Designing a nanobody against an arsenate reductase

A surface that mixes hydrocarbon, charge and exposed backbone poses a chemical problem: a binder must cover the greasy parts without burying polar groups that then lack a partner. This site, spread over helices, a strand and loops, was such a surface. The target was a glutaredoxin-type arsenate reductase from candidate-phyla bacteria, and the binder was a nanobody. All structures and binding effects described here were model predictions, not experimental findings.

Target sequence: MNTEFTLWHNPRCTKSRETLQILKDNNKNPIIREYLKDKPSESEIFNILELLKIDTNNKNEVLTIVRQKEKFWNSENIILSELSAKEIIEKLGEFPKGIQRPICIKNNTIAVIGRPPENILPLL

Starting nanobody: QVQLQESGGGLVQAGGSLRLSCAASGNISLRYITGWYRQAPGKEREFVAAILGEVILKYADSVKGRFTISRDNAKNTVYLQMNSLKPEDTAVYYCASLNLGYWGQGTQVTVSS

Residues are numbered sequentially along each chain, without an antibody numbering scheme, and edits always refer to the binder. Initially, its first recognition loop, CDR1, lay along target residues from Leu52 to Glu61. CDR2 touched target Pro122, CDR3 met the target strand around Ile113, and the framework covered target Pro116, Glu118, Leu121 and Pro122.

In round 1, the binder was altered by G26D and I28L, and its predicted grip loosened. Both lay in CDR1. Binder Gly26 had made a backbone hydrogen bond to target Asn60, which aspartate lost, while leucine at 28 kept target Glu61 but released Asn60. Backbone bonds from binder Asn27 and Ser29 also vanished, suggesting a loop sensitive to shape.

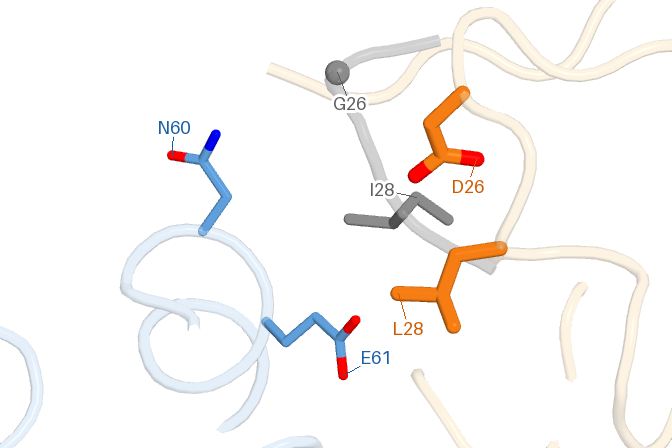
G26D and I28L near target Asn60 and Glu61, with old side chains gray, new ones orange and target residues blue. Here and below, any dashes link polar atoms that lie close in one sampled model; some don't hold up in repeat predictions, and the text doesn't count them.

Round 2 brought Y32M, and modelled binding deteriorated against the starting design. In CDR1, Tyr32 had rested on target Leu52 and Lys53 and hydrogen-bonded to the backbone of target Thr109. Methionine, flexible and lacking both ring and hydroxyl, held no lasting contact. The backbone bonds from binder residues 26, 27 and 29 went too, so tyrosine may have steadied the loop.

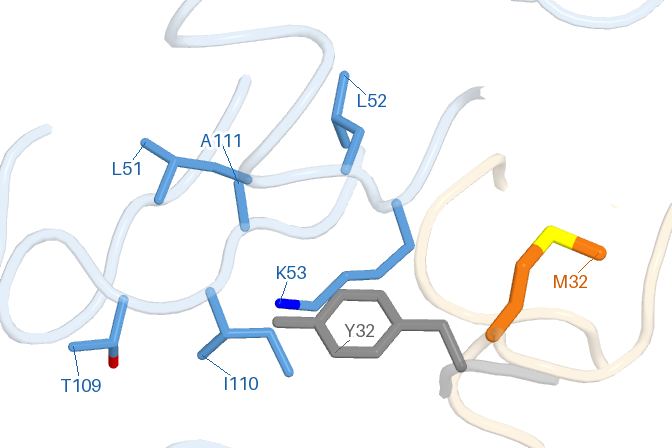
Y32M near target Leu52, Lys53 and Thr109.

When L100A was applied in round 3, predicted binding went down. In CDR3, Leu100 had lain against target Ile54 and Thr64, whereas alanine reached only Thr64. The same CDR1 backbone bonds disappeared. A methyl group was probably too short to fill this space.

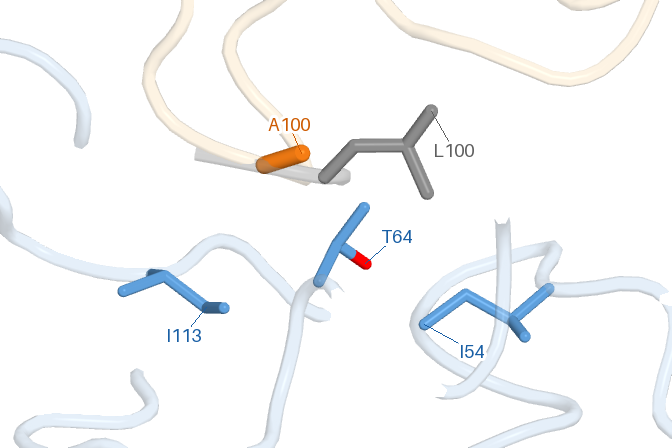
L100A near target Ile54, Thr64 and Ile113.

Round 4's edit, N99K, greatly weakened predicted affinity. Asn99, in CDR3, had nestled against target Leu52 and hydrogen-bonded to its backbone. With lysine, the binder could not be placed reliably. A compact neutral amide probably suited this spot better than a long charged chain.

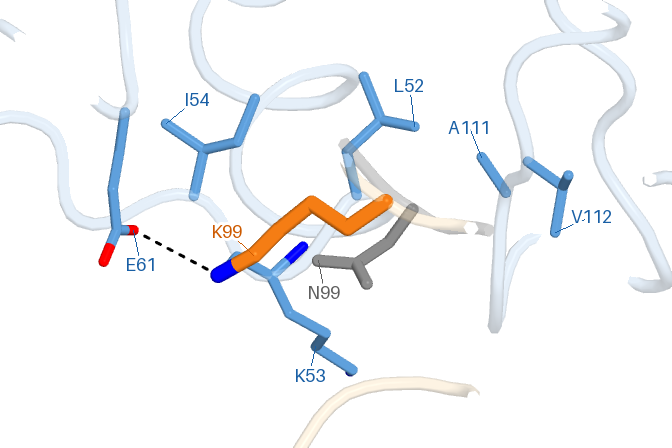
N99K near target Leu52, Lys53 and Ala111.

In round 5, the binder received R31K and L57F, and its predicted grip tightened. Arg31 in CDR1 had formed a salt bridge with target Glu61 and a hydrogen bond to the backbone of target Lys53, while Leu57 in CDR2 had touched target Pro122. Neither replacement kept a stable contact. However, binder Ile33 now met target Lys53, and binder Leu52 met target Pro122 and Leu123, so the gain may have come from neighbors settling in. Both edits were carried forward.

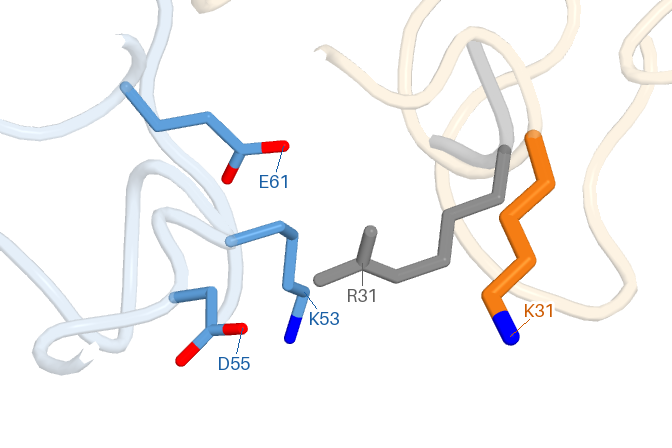
R31K near target Lys53, Asp55 and Glu61.

Round 6 combined I33D, I56T and L100K, and computed binding improved over the best design so far. In CDR1, Ile33 had leaned on target Lys53 and Ile110; aspartate kept Ile110 and formed a salt bridge with Lys53. Binder Lys100 gave up leucine's contact with target Ile54, but still lay along Glu61 and Thr64 and paired its charge with Glu61. Position 56 in CDR2 made no lasting contact either way. Charge matching plausibly explained the gain, though no edit was isolated. All three were kept.

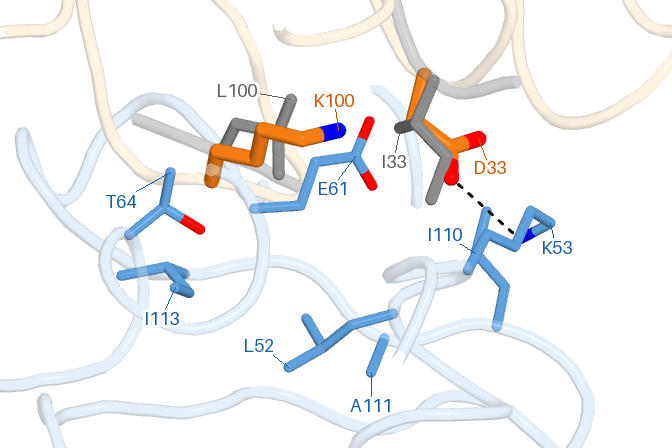
I33D and L100K near target Lys53, Glu61, Thr64 and Ile110.

With V55D and K100Y applied in round 7, predicted binding fell. Binder Tyr100 covered target Ile54, Glu61 and Thr64, but replaced the salt bridge to Glu61 with a hydrogen bond, and binder Ser29 lost its backbone bond to that glutamate. Position 55 in CDR2 stayed clear of the target. Extra packing may have been poor compensation for the charge, though the aspartate could also have cost something.

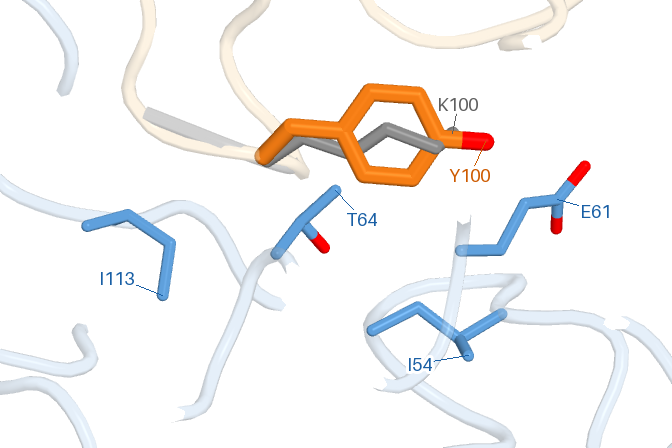
K100Y near target Ile54, Glu61 and Thr64.

Round 8's pair, Y32D and L52N, sharply weakened predicted affinity. Binder Tyr32 had rested on target Lys53, and binder Leu52, in CDR2, on target Ile110 and Pro122. No dependable complex emerged. Small polar groups probably could not replace these broad, largely nonpolar contacts.

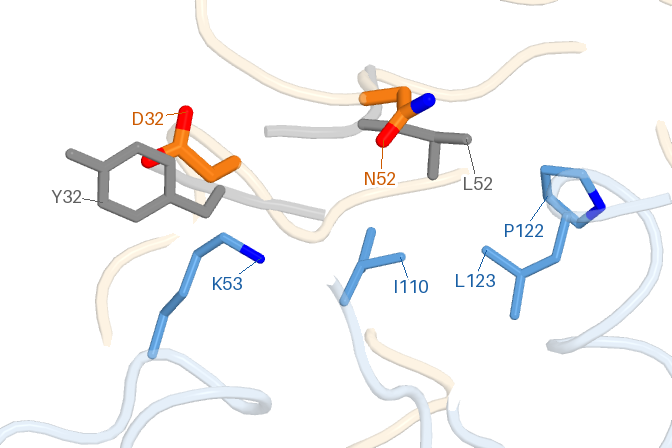
Y32D and L52N, laid onto the earlier design's pose, near target Lys53, Ile110 and Pro122.

In round 9, the binder was changed by L52M, A96Y and K100L, and its modelled grip loosened greatly. The edits replaced the leucine on target Ile110 and Pro122, enlarged a CDR3 alanine that had only grazed target Asn119, and removed the charge facing target Glu61. The binder's placement became uncertain, so crowding could not be distinguished from lost attraction.

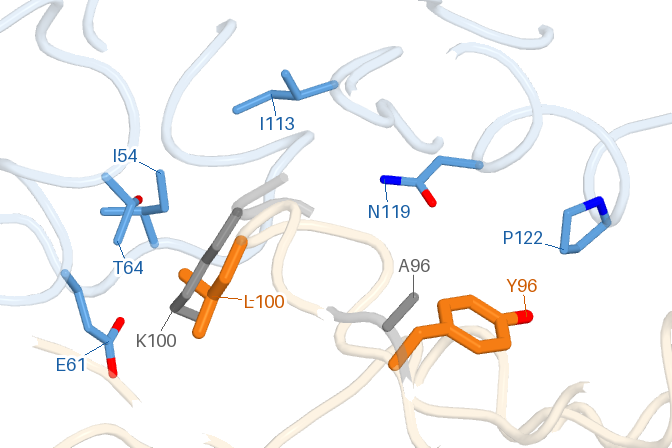
A96Y and K100L near target Glu61, Thr64 and Asn119.

Round 10 tried K58R, and predicted binding held about steady against the best design so far. In CDR2, Lys58 had only brushed target Pro122 and Leu124. Arginine sat near the like-charged target Lys106, with no evident net cost at this peripheral position. The edit was not kept.

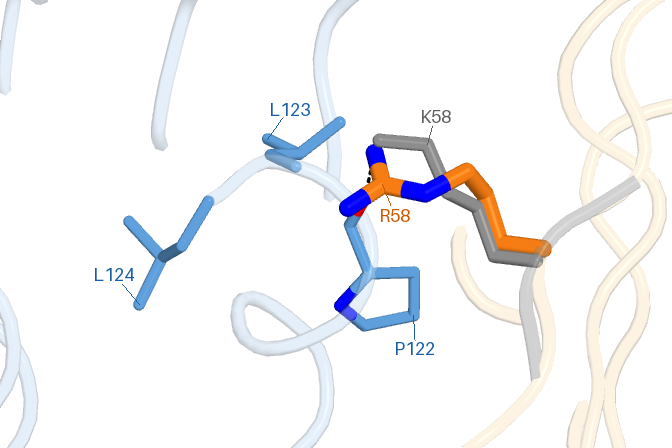
K58R near target Pro122, Leu123 and Leu124.

When G53Y, N99Y and G101E were applied in round 11, computed binding dropped steeply. Binder Gly53, in CDR2, had skimmed target Lys53 and Ile110, and Gly101, in CDR3, target Ile113, Arg115 and Asn119. Binder Asn99's amide, the partner of target Leu52, was removed too. No trustworthy arrangement remained, perhaps because larger side chains lacked room.

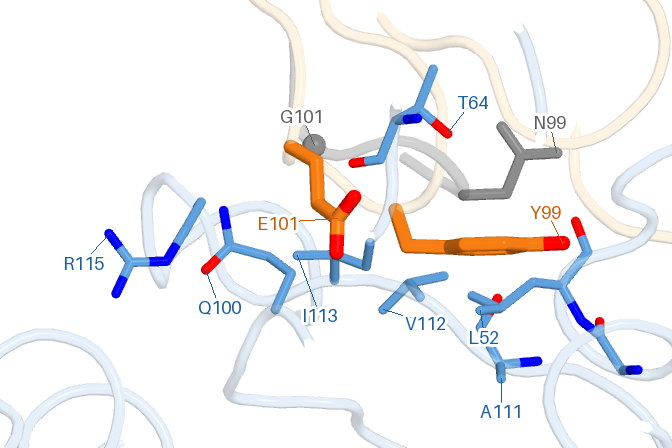
N99Y and G101E, laid onto the earlier design's pose, near target Leu52, Ile113 and Arg115.

Round 12's edits, I28D, G53D and A96V, greatly reduced predicted affinity. Binder Ile28 had packed against target Asn60 and Glu61; aspartate instead put a negative charge beside that glutamate, and the CDR1 backbone bonds were lost. Binder Asp53 found no stable partner, while Val96 grazed target Asn119 as alanine had. Binder Glu44 also approached target Glu118. Repulsion was a likely contributor.

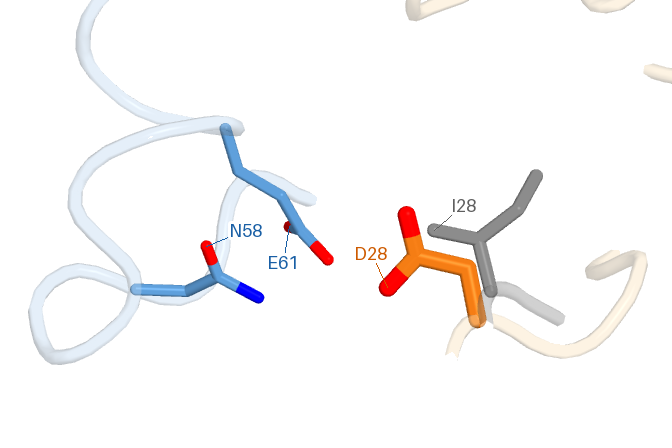
I28D near target Asn58 and Glu61, with the old binder laid onto the new pose.

In round 13, the binder was altered by V55N, and its predicted grip tightened. Neither valine nor asparagine at this CDR2 position held a contact with the target, so the contacts did not explain the gain. A neutral polar group may simply have suited the loop. The edit was carried forward.

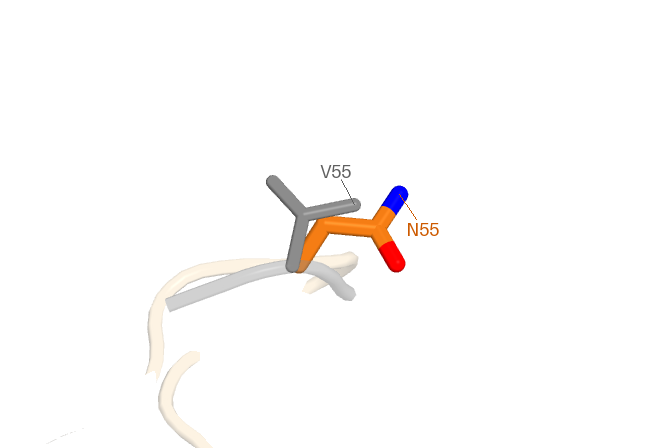
V55N, with no target residue close enough to be drawn.

Round 14 introduced D33Y, N99F and G101W, and modelled binding deteriorated severely against the best design so far. Rings displaced the aspartate paired with target Lys53, the asparagine bonded to target Leu52 and the glycine near target Ile113. The complex could not be modelled with confidence. Lost polar partners and added bulk were both plausible causes.

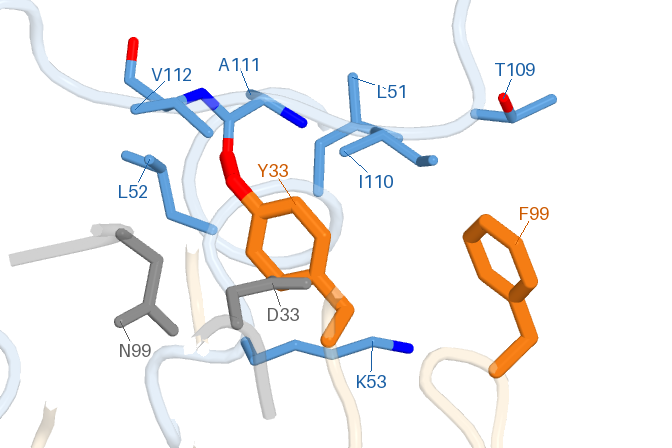
D33Y and N99F near target Leu52, Lys53 and Ile110.

With F57L applied in round 15, predicted binding stayed roughly flat. Neither side chain engaged the target steadily, although framework Trp103 lost a hydrogen bond to target Asn119. This reversal hinted that R31K had mattered more in round 5, though the surrounding sequence had since changed. Phe57 stayed.

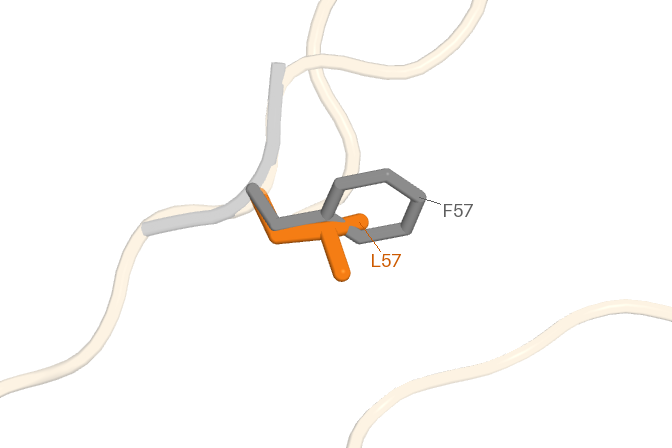
F57L, with no target residue near enough to be shown.

Round 16's edits, N27S, S29D and A96T, weakened predicted affinity by a wide margin. Binder Asn27 and Ser29 had made backbone hydrogen bonds to target Asn58 and Glu61, respectively. Ser27 merely brushed Glu61, while Asp29 and Thr96 held no contact. Side chains can govern backbone bonds by shaping a loop, and an acid near target Glu61 was again a suspect.

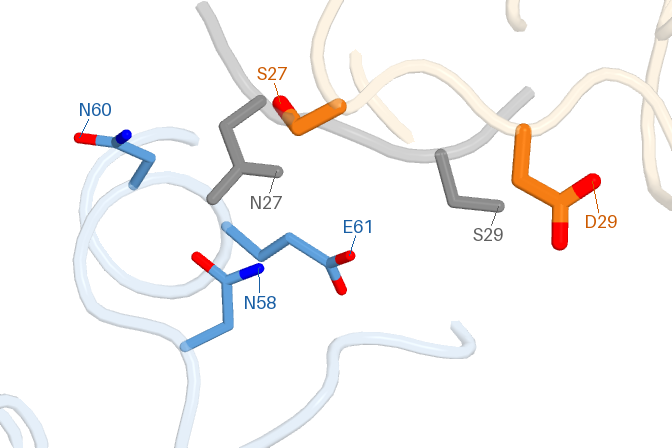
N27S and S29D near target Asn58, Asn60 and Glu61.

In round 17, the binder took on N27Y, I28H and N99Y, and its computed grip slackened greatly. The original residues had engaged target Asn58, Asn60, Glu61 and Leu52. With rings at all three positions, no reliable placement was found. Disturbing CDR1 and CDR3 together may have removed too much support.

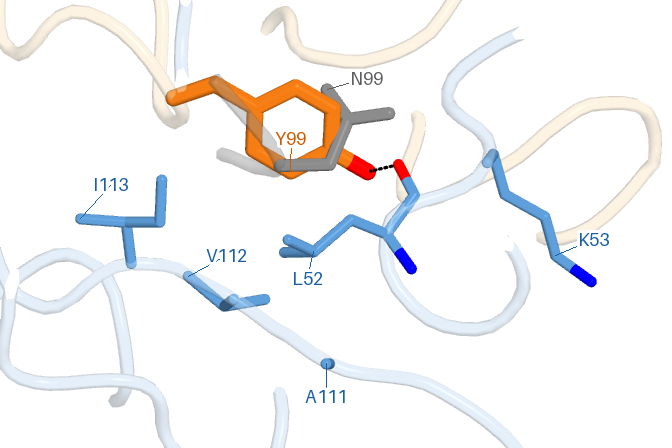
N99Y near target Leu52, Ala111 and Ile113.

Round 18 combined I28Y, G53F and K100H, and predicted binding fell far below that of the best design so far. Binder Ile28 and Lys100 had both touched target Glu61, and Gly53 had left little bulk near target Ile110. Histidine, shorter than lysine and mostly neutral, was an unlikely substitute in the salt bridge, but the new structure was too uncertain to assign blame.

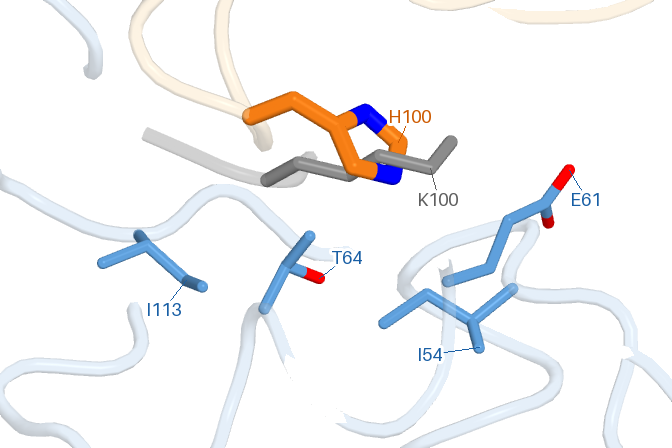
K100H near target Ile54, Glu61 and Thr64.

When K58E and K100L were applied in round 19, predicted binding went down sharply. Binder Glu58 brushed target Pro122 much as lysine had. Binder Leu100 regained target Ile54 and kept Thr64 but lost Glu61, and Trp103 lost its bond to target Asn119. The missing salt bridge was the clearest suspect, although reversing the charge at 58 may have contributed.

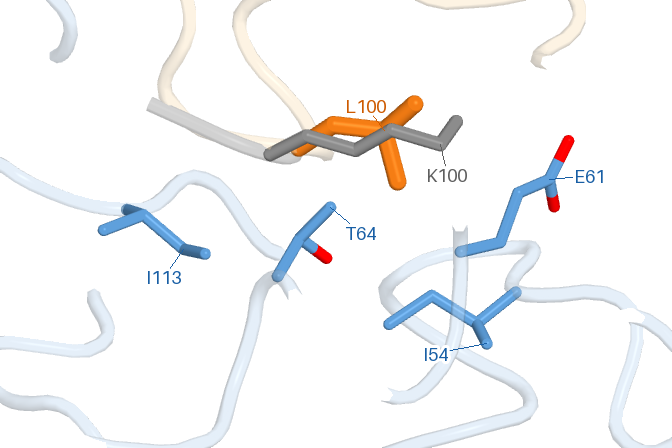
K100L near target Ile54, Glu61 and Thr64.

The overall best was the round 13 design, carrying R31K, I33D, V55N, I56T, L57F and L100K. Its interface was modelled with confidence, and it was predicted to bind far better than the start.

Final nanobody: QVQLQESGGGLVQAGGSLRLSCAASGNISLKYDTGWYRQAPGKEREFVAAILGENTFKYADSVKGRFTISRDNAKNTVYLQMNSLKPEDTAVYYCASLNKGYWGQGTQVTVSS

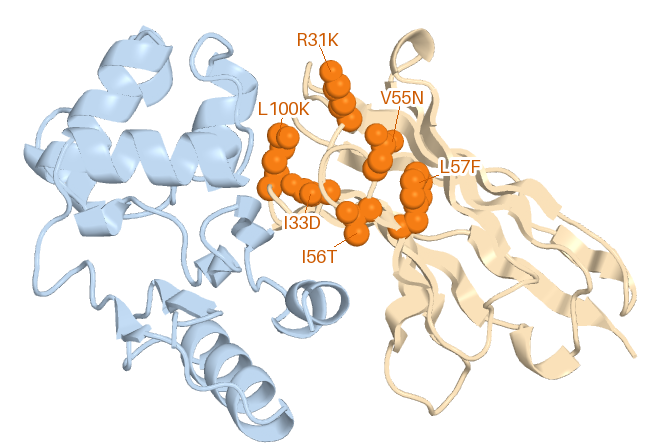
The whole final complex, with the target pale blue, the binder pale orange and side chains that differ from the start as orange spheres.

For this target, the predictions favored complementary charges set among close nonpolar contacts: an acid at binder position 33 facing target Lys53, and a long basic side chain at 100 facing target Glu61. They favored a small amide at 99 against target Leu52, tyrosine at 32 against target Lys53, and an intact Gly26 to Ser29 stretch along target Asn58, Asn60 and Glu61. Binder Leu52 supplied hydrophobic cover for target Ile110 and Pro122, and a neutral asparagine was preferred at 55. The unedited binder Leu98, backbone-bonded to target Ile113, completed the interface together with Tyr37, Phe47, Ala50, Tyr102 and Trp103.

The predictions disfavored acids near target Glu61, lysine or rings at binder position 99, and loss of the positive charge at 100. Enlarging binder Gly53, Ala96 or Gly101 also accompanied large predicted losses, though always alongside other edits. Conservative swaps at binder positions 57 and 58 made little predicted difference.